# Designing a nanobody against an archaeal SCP2 domain-containing protein

Target sequence: MNLKNFLITLMSISLSEKSKKYVEKNKISKLFIDIKFFEETCTQIYEPFISIITNNDLKNWEKNEKVSMKNLTLYISDSFLKIFGKLDEYQLEIGGFLKKILILTNVEPIIKNICKTN

Starting nanobody, numbered sequentially along the chain: QVQLQESGGGLVQPGGSLRLSCAASGSSFSLMSFGWYRQPPGKQREWVATILRLGRTDYADSVKGRFAISRDNAKNTVYLQMNDLKPEDTAVYYCNAFVGGENSWGQGTQVTVSS

This is the structural model for those sequences.
Amino acid sequence: MNLKNFLITLMSISLSEKSKKYVEKNKISKLFIDIKFFEETCTQIYEPFISIITNNDLKNWEKNEKVSMKNLTLYISDSFLKIFGKLDEYQLEIGGFLKKILILTNVEPIIKNICKTN
Amino acid sequence: QVQLQESGGGLVQPGGSLRLSCAASGSSFSLMSFGWYRQPPGKQREWVATILRLGRTDYADSVKGRFAISRDNAKNTVYLQMNDLKPEDTAVYYCNAFVGGENSWGQGTQVTVSS
């Protein structure tokens, strides 16, 4: 028997004070974690990307893994789970360049070099 | 919004060293990951090194052991220490910052390795 199967895995969402205020001010109740792909020549970057779910048609997400806290549900893409796995905690912060965005801070991007060196 | 400014490029002889700096203006520096890329004359831009927000680094095989990327969160600056420089390291070097699916590029700094 695998000990991991015997333990209850708890997933949680951790919001910084800034991200908590942002979520409350903008009345955000549903988030989606996916992967954004960036490629520059021979380098591929797979980075977690958070978007806000703004419509009430949840059929697109009803089969996705999810984690909830009071007034906020985070839906997790199959692609994210395949690449990064399940997390015990999803830590969110506000950041970004041009506009404020929610950032998953406890996961680092994956970088691949797909060309020959020299 | 984040703006990146590279500095420290120049002309150096083979076997020499240079230290490039990338000053980032704006907020959220500690949340960002950074990379150095270079564009040799007549070639496509290529990856050199990356430093992630949690401090993990990675390097292109061609520069491993010669180049070192680092960051100073107090100064909002990323560095590329380049040692044992070779003529094939001649390129315009670009700083790139990325976070949350967004990225930004500097304007580049020229490094020329020639006798």

All structures and binding outcomes here are computational predictions, and none has been measured.

## Candidate 1

The starting nanobody is the baseline. In its CDR2, Leu52 rests against the target's Glu108 and Pro109, while Leu54 packs against Glu108 and hydrogen-bonds to it through the backbone. In CDR3, the Gly100 backbone bonds to the target's Glu47. What is the net effect of changing leucine 52 to glutamate, leucine 54 to phenylalanine and glycine 100 to serine?

Prediction: A large loss in binding. No reliable bound arrangement emerges. A negative charge beside the target's Glu108 may be repelled, but any of the swaps could be responsible.

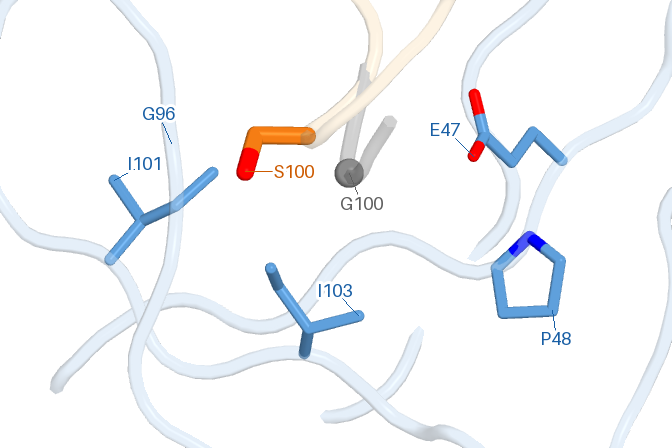
Glycine 100 to serine, laid onto the baseline's pose near target Glu47 and Pro48, with the old side chain gray, the new one orange and target residues blue. Each close-up shows one of several predicted models, with close polar atoms joined by dashes; the text goes by what most predictions agree on, which may be fewer bonds.

## Candidate 2

The binder's Ser33, in CDR1, grazes the target's Pro109, and Arg53, in CDR2, brushes its Ile103, Leu104, Thr105 and Val107. Does changing serine 33 to methionine and arginine 53 to isoleucine gain or lose affinity?

Prediction: It loses a great deal, and the model cannot place the binder with confidence. Such light original contacts do little to explain the drop.

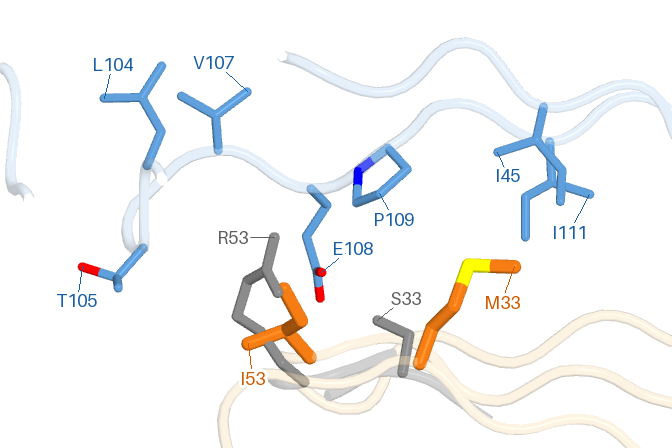
Serine 33 to methionine and arginine 53 to isoleucine, with target Thr105, Val107 and Pro109.

## Candidate 3

The binder's Thr50, in CDR2, lies against the target's Ile111, and Phe98, in CDR3, against its Ile45 and Pro109. What does changing threonine 50 to isoleucine and phenylalanine 98 to methionine do to the interaction?

Prediction: Nothing notable; it holds, and the baseline stays. Ile50 still meets the target's Ile111, while Met98 keeps Ile45 but loses Pro109. Both side chains are nonpolar, which probably suits these partners, and an aromatic ring at 98 appears dispensable.

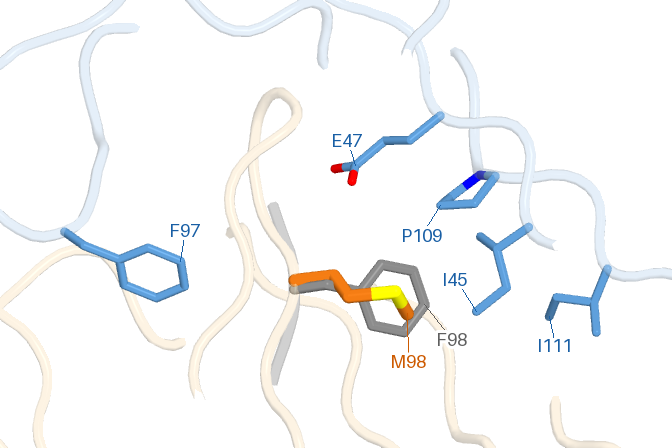
Phenylalanine 98 to methionine, with target Ile45 and Pro109.

## Candidate 4

The binder's Ser28, in CDR1, skims the target's Gly95 and Gly96. Arg53 brushes the target stretch from Ile103 to Val107, and Phe98 covers Ile45 and Pro109. What is the net result of changing serine 28 to isoleucine, arginine 53 to histidine and phenylalanine 98 to asparagine?

Prediction: A large loss in binding, with no dependable model of the complex. Polar asparagine is plausibly a poor match for a hydrophobic patch, though the other swaps may contribute.

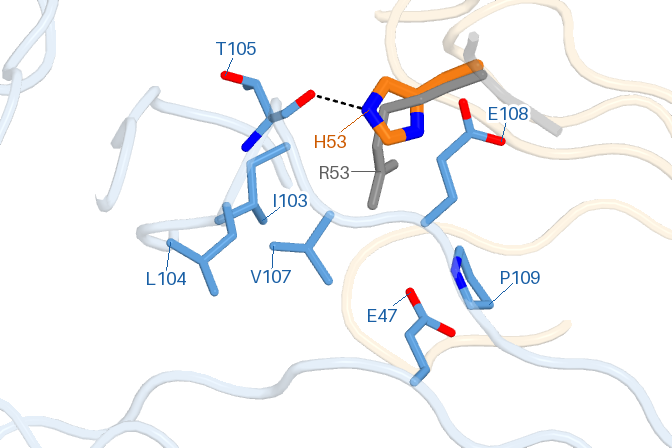
Arginine 53 to histidine, with target Leu104, Thr105 and Val107.

## Candidate 5

The binder's Ser28 lies lightly against the target's Gly95 and Gly96. In CDR3, Phe98 contacts the target's Ile45 and Pro109, and Asn103 its Phe38. Does affinity rise or fall on changing serine 28 to aspartate, phenylalanine 98 to leucine and asparagine 103 to glutamine?

Prediction: It rises greatly, and all three swaps enter the baseline. Asp28 hydrogen-bonds to the backbone of the target's Gly96. Leu98 reaches Phe38 as well as Ile45 and Pro109, and Gln103 retains Phe38. Elsewhere, binder Ser33 settles against Pro109 and Gln44 against Thr41, while Glu102 stops packing against target Phe97. A new polar anchor and a better hydrophobic fit could both help, but their shares cannot be separated.

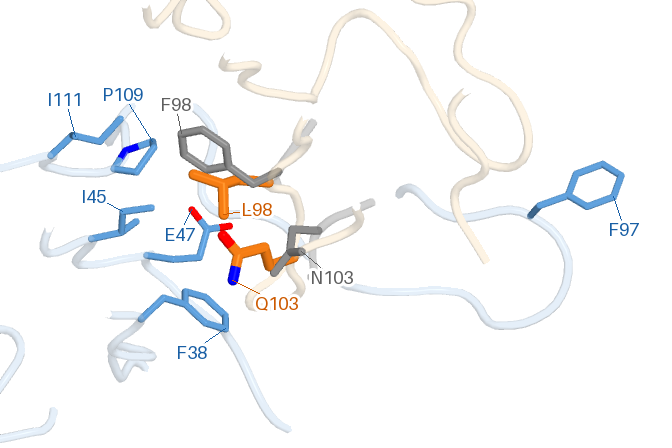
Phenylalanine 98 to leucine and asparagine 103 to glutamine, with target Phe38, Ile45 and Pro109.

## Candidate 6

The binder's Leu52 sits against the target's Glu108 and Pro109, and the backbone of Gly101, in CDR3, bonds to its Glu47. How does changing leucine 52 to phenylalanine and glycine 101 to phenylalanine affect the interaction?

Prediction: It loosens it sharply. Phe52 adds contact with the target's Ile111, and binder Arg56 gains a salt bridge to Glu108. Phe101, however, trades the Glu47 bond for packing against target Lys36 and Phe38, while Leu98 loses Phe38. The ring at 101 may displace better contacts than it makes.

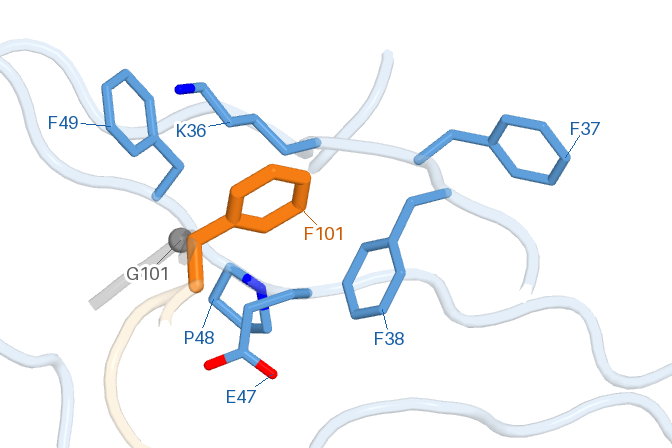
Glycine 101 to phenylalanine, with target Lys36, Phe38 and Glu47.

## Candidate 7

In CDR3, Val99 contacts the target's Ile103, and the Gly100 backbone bonds to its Glu47. What is the net effect of changing valine 99 to alanine and glycine 100 to lysine?

Prediction: A large loss in binding, with no convincing placement of the binder. Alanine offers less hydrophobic surface, and lysine, although opposite in charge to Glu47, may not fit where glycine does.

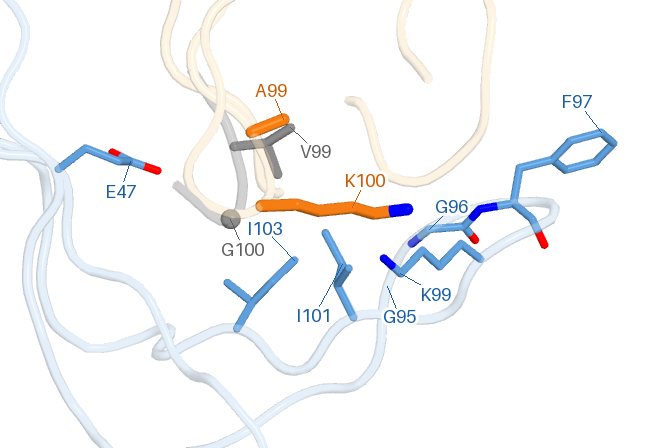
Valine 99 to alanine and glycine 100 to lysine, laid onto the baseline's pose near target Glu47 and Ile103.

## Candidate 8

The binder's Asp28 bonds to the backbone of the target's Gly96, and Leu98 spans its Phe38, Ile45 and Pro109. Is affinity gained or lost by changing aspartate 28 to valine and leucine 98 to valine?

Prediction: It is lost, to a moderate degree. Val28 touches the target's Gly95 but has no side-chain group for hydrogen bonding. Val98 packs only against Glu47 and seems too short to span the hydrophobic patch. Either could account for the decline.

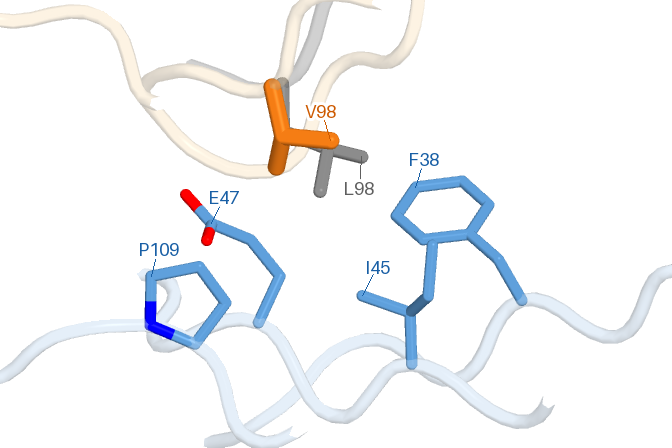
Leucine 98 to valine, with target Phe38, Ile45, Glu47 and Pro109.

## Candidate 9

The binder's Leu31, in CDR1, rests against the target's Glu93 and Ile103, while Leu98 covers Phe38, Ile45 and Pro109. What happens to the interaction on changing leucine 31 to alanine and leucine 98 to lysine?

Prediction: It weakens greatly, and the binder's position becomes uncertain. Trimming one leucine and putting a charge in place of the other probably undermines two hydrophobic contacts at once.

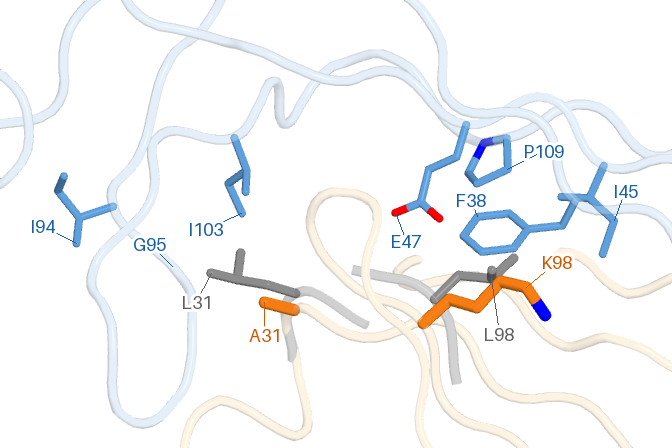
Leucine 31 to alanine and leucine 98 to lysine, with target Phe38, Ile45 and Ile103.

## Candidate 10

The binder's Leu31 meets the target's Glu93 and Ile103, Leu52 its Glu108 and Pro109, and Leu98 the patch around Ile45. What is the net outcome of changing leucine 31 to phenylalanine, leucine 52 to phenylalanine and leucine 98 to arginine?

Prediction: A large loss in binding. Phe31 adds the target's Gly95, Phe52 adds Ile111, and Arg98 forms a salt bridge with Glu47. Yet Arg98 loses Pro109, and binder Arg53 loses hydrogen bonds to Thr105 and Glu108. The salt bridge may not repay the cost of putting a charge against nonpolar residues.

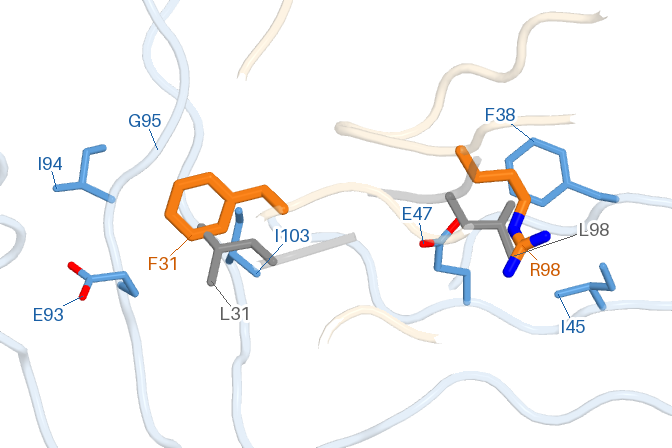
Leucine 31 to phenylalanine and leucine 98 to arginine, with target Ile45, Glu47, Glu93 and Ile103.

## Candidate 11

In CDR1, Ser27 grazes the target's Gly96, and Leu31 contacts its Glu93 and Ile103. The binder's Gly100 bonds to Glu47. Does changing serine 27 to leucine, leucine 31 to glutamine and glycine 100 to isoleucine raise or lower affinity?

Prediction: It lowers it greatly, leaving no trustworthy bound structure. Glutamine may suit the target's Ile103 poorly, and branched isoleucine may distort the CDR3 backbone.

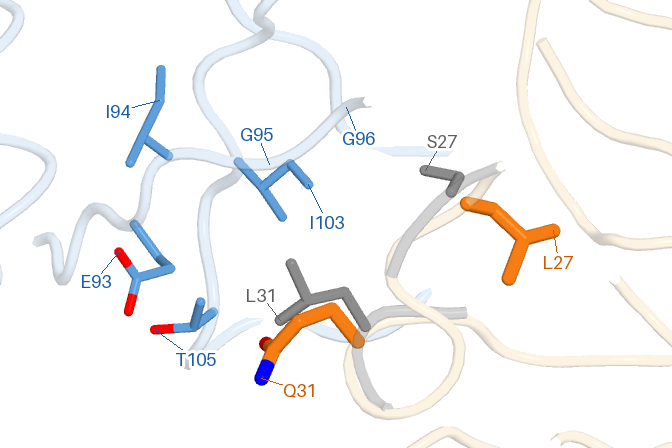
Serine 27 to leucine and leucine 31 to glutamine, laid onto the baseline's pose near target Glu93, Gly96 and Ile103.

## Candidate 12

The binder's Leu98 covers the target's Phe38, Ile45 and Pro109, and Gly100 bonds to its Glu47. What does changing leucine 98 to alanine and glycine 100 to arginine do to the interaction?

Prediction: It loosens it severely, and no reliable complex is modelled. Alanine probably leaves the hydrophobic patch uncovered. As with lysine, a positive charge at 100 brings no evident rescue.

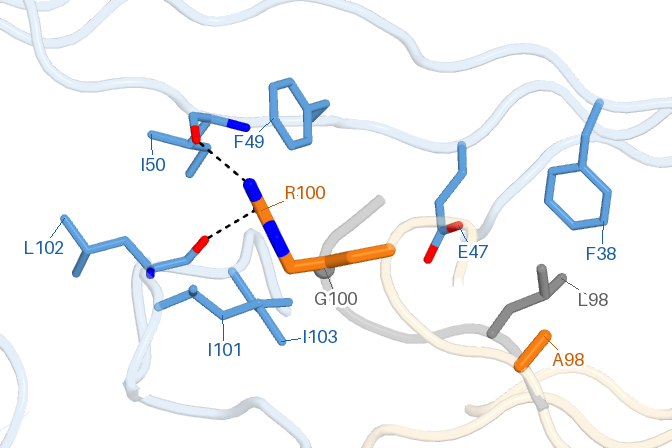
Leucine 98 to alanine and glycine 100 to arginine, with target Phe38, Glu47 and Phe49.

## Candidate 13

The binder's Leu52 lies against the target's Glu108 and Pro109, and the Gly100 backbone engages its Glu47. What is the net effect of changing leucine 52 to asparagine and glycine 100 to isoleucine?

Prediction: A large loss in binding, with the binder's placement unresolved. Asparagine gives up nonpolar surface beside Pro109. The repeated losses also cast suspicion on replacing Gly100, although that swap never comes alone.

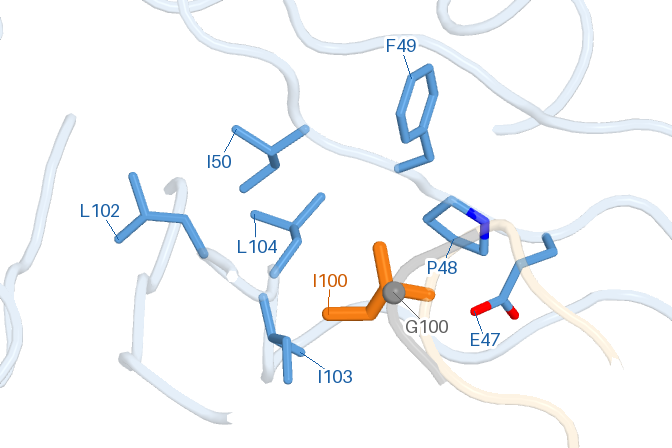
Glycine 100 to isoleucine, laid onto the baseline's pose near target Glu47, Pro48 and Phe49.

## Candidate 14

In CDR2, Leu52 contacts the target's Glu108 and Pro109, while Leu54 packs against Glu108 and bonds to it through the backbone. Does changing leucine 52 to phenylalanine and leucine 54 to serine gain or lose affinity?

Prediction: It gains affinity, and both swaps join the baseline. Phe52 extends to the target's Ile111. Ser54 keeps the backbone bond to Glu108 and adds one from its hydroxyl, a natural partner for a carboxylate. Binder Trp47 also reaches Ile111, and Arg56 forms a salt bridge with Glu108, though Arg53 loses its bond there. Phe52 makes the same contacts in candidates 6 and 10, suggesting that their other swaps drive those losses.

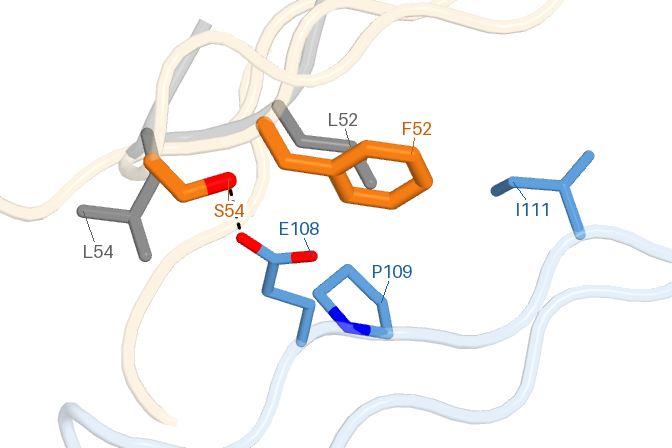
Leucine 52 to phenylalanine and leucine 54 to serine, with target Glu108, Pro109 and Ile111.

## Candidate 15

The binder's Ser33 rests against the target's Pro109. Arg53 now bonds to the backbone of target Leu104, Thr105 and Val107, and Leu98 covers Phe38, Ile45 and Pro109. How does the interaction respond to changing serine 33 to lysine, arginine 53 to asparagine and leucine 98 to tyrosine?

Prediction: It weakens sharply, with no credible bound arrangement. Asparagine probably cannot reproduce arginine's reach and multiple hydrogen bonds, and the other two swaps may crowd Pro109.

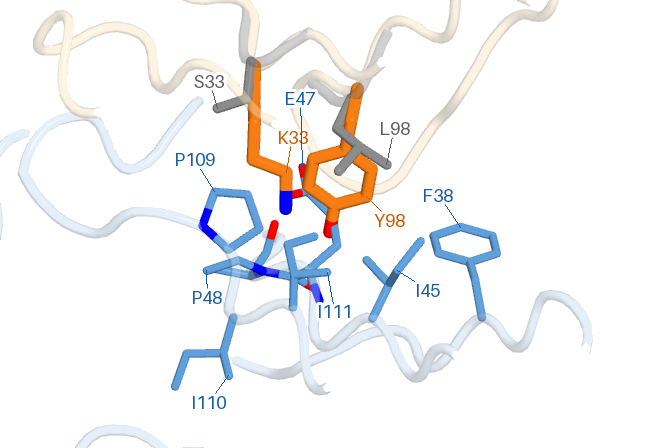
Serine 33 to lysine and leucine 98 to tyrosine, laid onto the baseline's pose near target Phe38, Ile45 and Pro109.

## Candidate 16

The binder's Ser33 touches the target's Pro109, and the Gly101 backbone bonds to its Glu47 and Pro48. What is the net result of changing serine 33 to leucine and glycine 101 to methionine?

Prediction: A large loss in binding. Leu33 keeps Pro109, but Met101 exchanges both backbone bonds for packing against target Lys36 and Phe49. Binder Leu31 loses Ile103, and Arg53 its bond to Thr105. A new salt bridge from Asp28 to the target's Lys100 apparently cannot compensate.

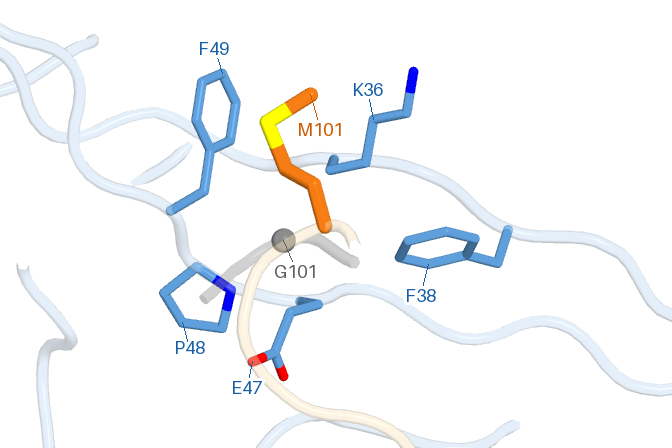
Glycine 101 to methionine, with target Lys36, Glu47, Pro48 and Phe49.

## Candidate 17

The binder's Ser33 contacts the target's Pro109, Leu98 its Phe38, Ile45 and Pro109, and Gln103 its Phe38. Does affinity go up or down on changing serine 33 to isoleucine, leucine 98 to phenylalanine and glutamine 103 to serine?

Prediction: It goes down steeply. The binder shifts on the target: Ile33 keeps Pro109, Phe98 trades Pro109 for Glu47, and Ser103 leaves Phe38 to bond with Glu40. Framework Tyr37 and Gln44 lose their packing against target Glu40 and Thr41. Extra bulk at 33 and 98 may force the move.

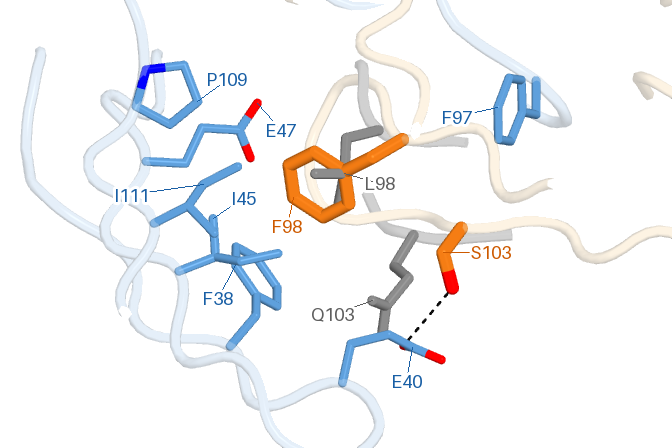
Leucine 98 to phenylalanine and glutamine 103 to serine, with target Phe38, Glu40 and Ile45.

## Candidate 18

The binder's Leu31 meets the target's Glu93 and Ile103, and Gly101 makes backbone bonds to its Glu47 and Pro48. What does changing leucine 31 to valine and glycine 101 to phenylalanine do to the interaction?

Prediction: It loosens it greatly. The shorter Val31 only grazes the target. Phe101 lies against target Lys36 and Phe49 without either backbone bond, and Leu98 slips off Ile45. Once more, side-chain packing at 101 seems a poor substitute for glycine's hydrogen bonds.

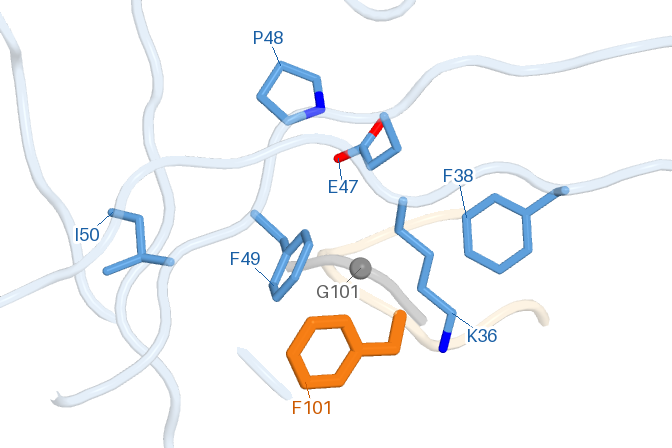
Glycine 101 to phenylalanine, with target Lys36, Glu47, Pro48 and Phe49.

## Candidate 19

The binder's Leu31 contacts the target's Glu93 and Ile103, Ser33 its Pro109, and Gly100 its Glu47. What is the net effect of changing leucine 31 to isoleucine, serine 33 to aspartate and glycine 100 to alanine?

Prediction: A large loss in binding. Ile31 trades the target's Glu93 for Gly95 and Ile101, Asp33 keeps Pro109, and Ala100 retains the Glu47 bond while touching Ile101. However, binder Leu98 loses Ile45, Val99 loses Ile103, and Arg53 loses its Thr105 bond. The cost may lie in disturbing these neighbors, with no single swap clearly responsible.

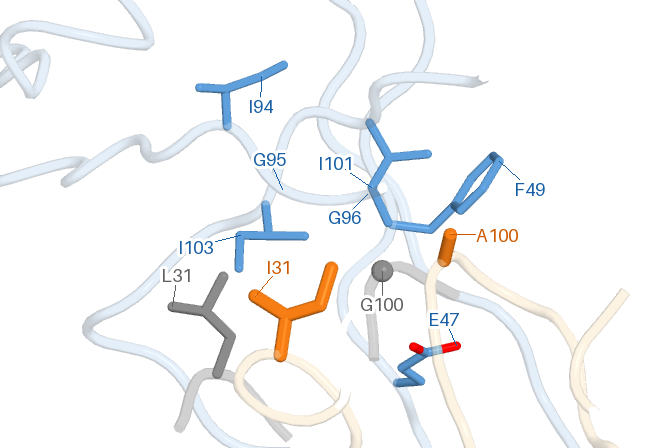
Leucine 31 to isoleucine and glycine 100 to alanine, with target Glu47, Gly95, Ile101 and Ile103.

## The final design

Candidate 14 is the best overall, with a confidently modelled interface and far stronger predicted binding than the start. It carries serine 28 to aspartate, leucine 52 to phenylalanine, leucine 54 to serine, phenylalanine 98 to leucine and asparagine 103 to glutamine.

Final sequence: QVQLQESGGGLVQPGGSLRLSCAASGSDFSLMSFGWYRQPPGKQREWVATIFRSGRTDYADSVKGRFAISRDNAKNTVYLQMNDLKPEDTAVYYCNALVGGEQSWGQGTQVTVSS

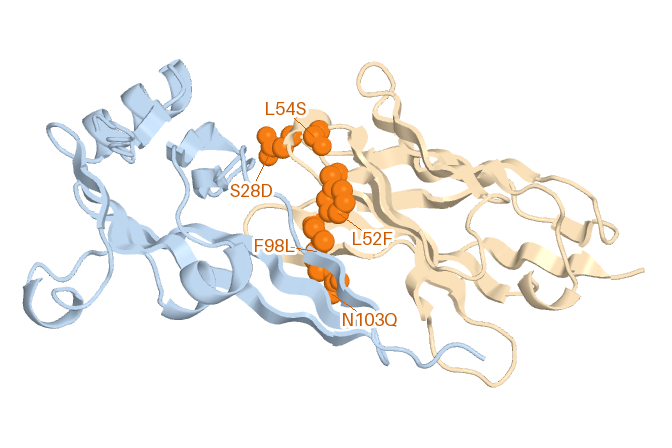
The final complex, with the target pale blue, the binder pale orange and side chains that differ from the start as orange spheres.

## What this target wants from a binder

The predictions favor well-fitted nonpolar side chains: leucine at binder position 98 across the target's Phe38, Ile45 and Pro109, phenylalanine at 52 against Pro109 and Ile111, and Leu31 and Val99 against Ile103. The binder's Gln103 also covers Phe38.

Around these, they favor polar anchors. The binder's Asp28 and Arg53 bond to exposed target backbone, while Ser54 and Arg56 engage Glu108. In the framework, Tyr37, Arg45 and Trp105 surround the target's Glu40, and Trp47 covers Thr43 and Ile111.

They also favor keeping Ser33 small and retaining Gly100 and Gly101, whose backbones bond to the target's Glu47 and Pro48. The swaps to avoid are those that enlarge these three residues, replace Leu31 or Arg53, or put a short, polar or charged side chain at 98. Because every candidate combines swaps, each preference is an inference from patterns across candidates.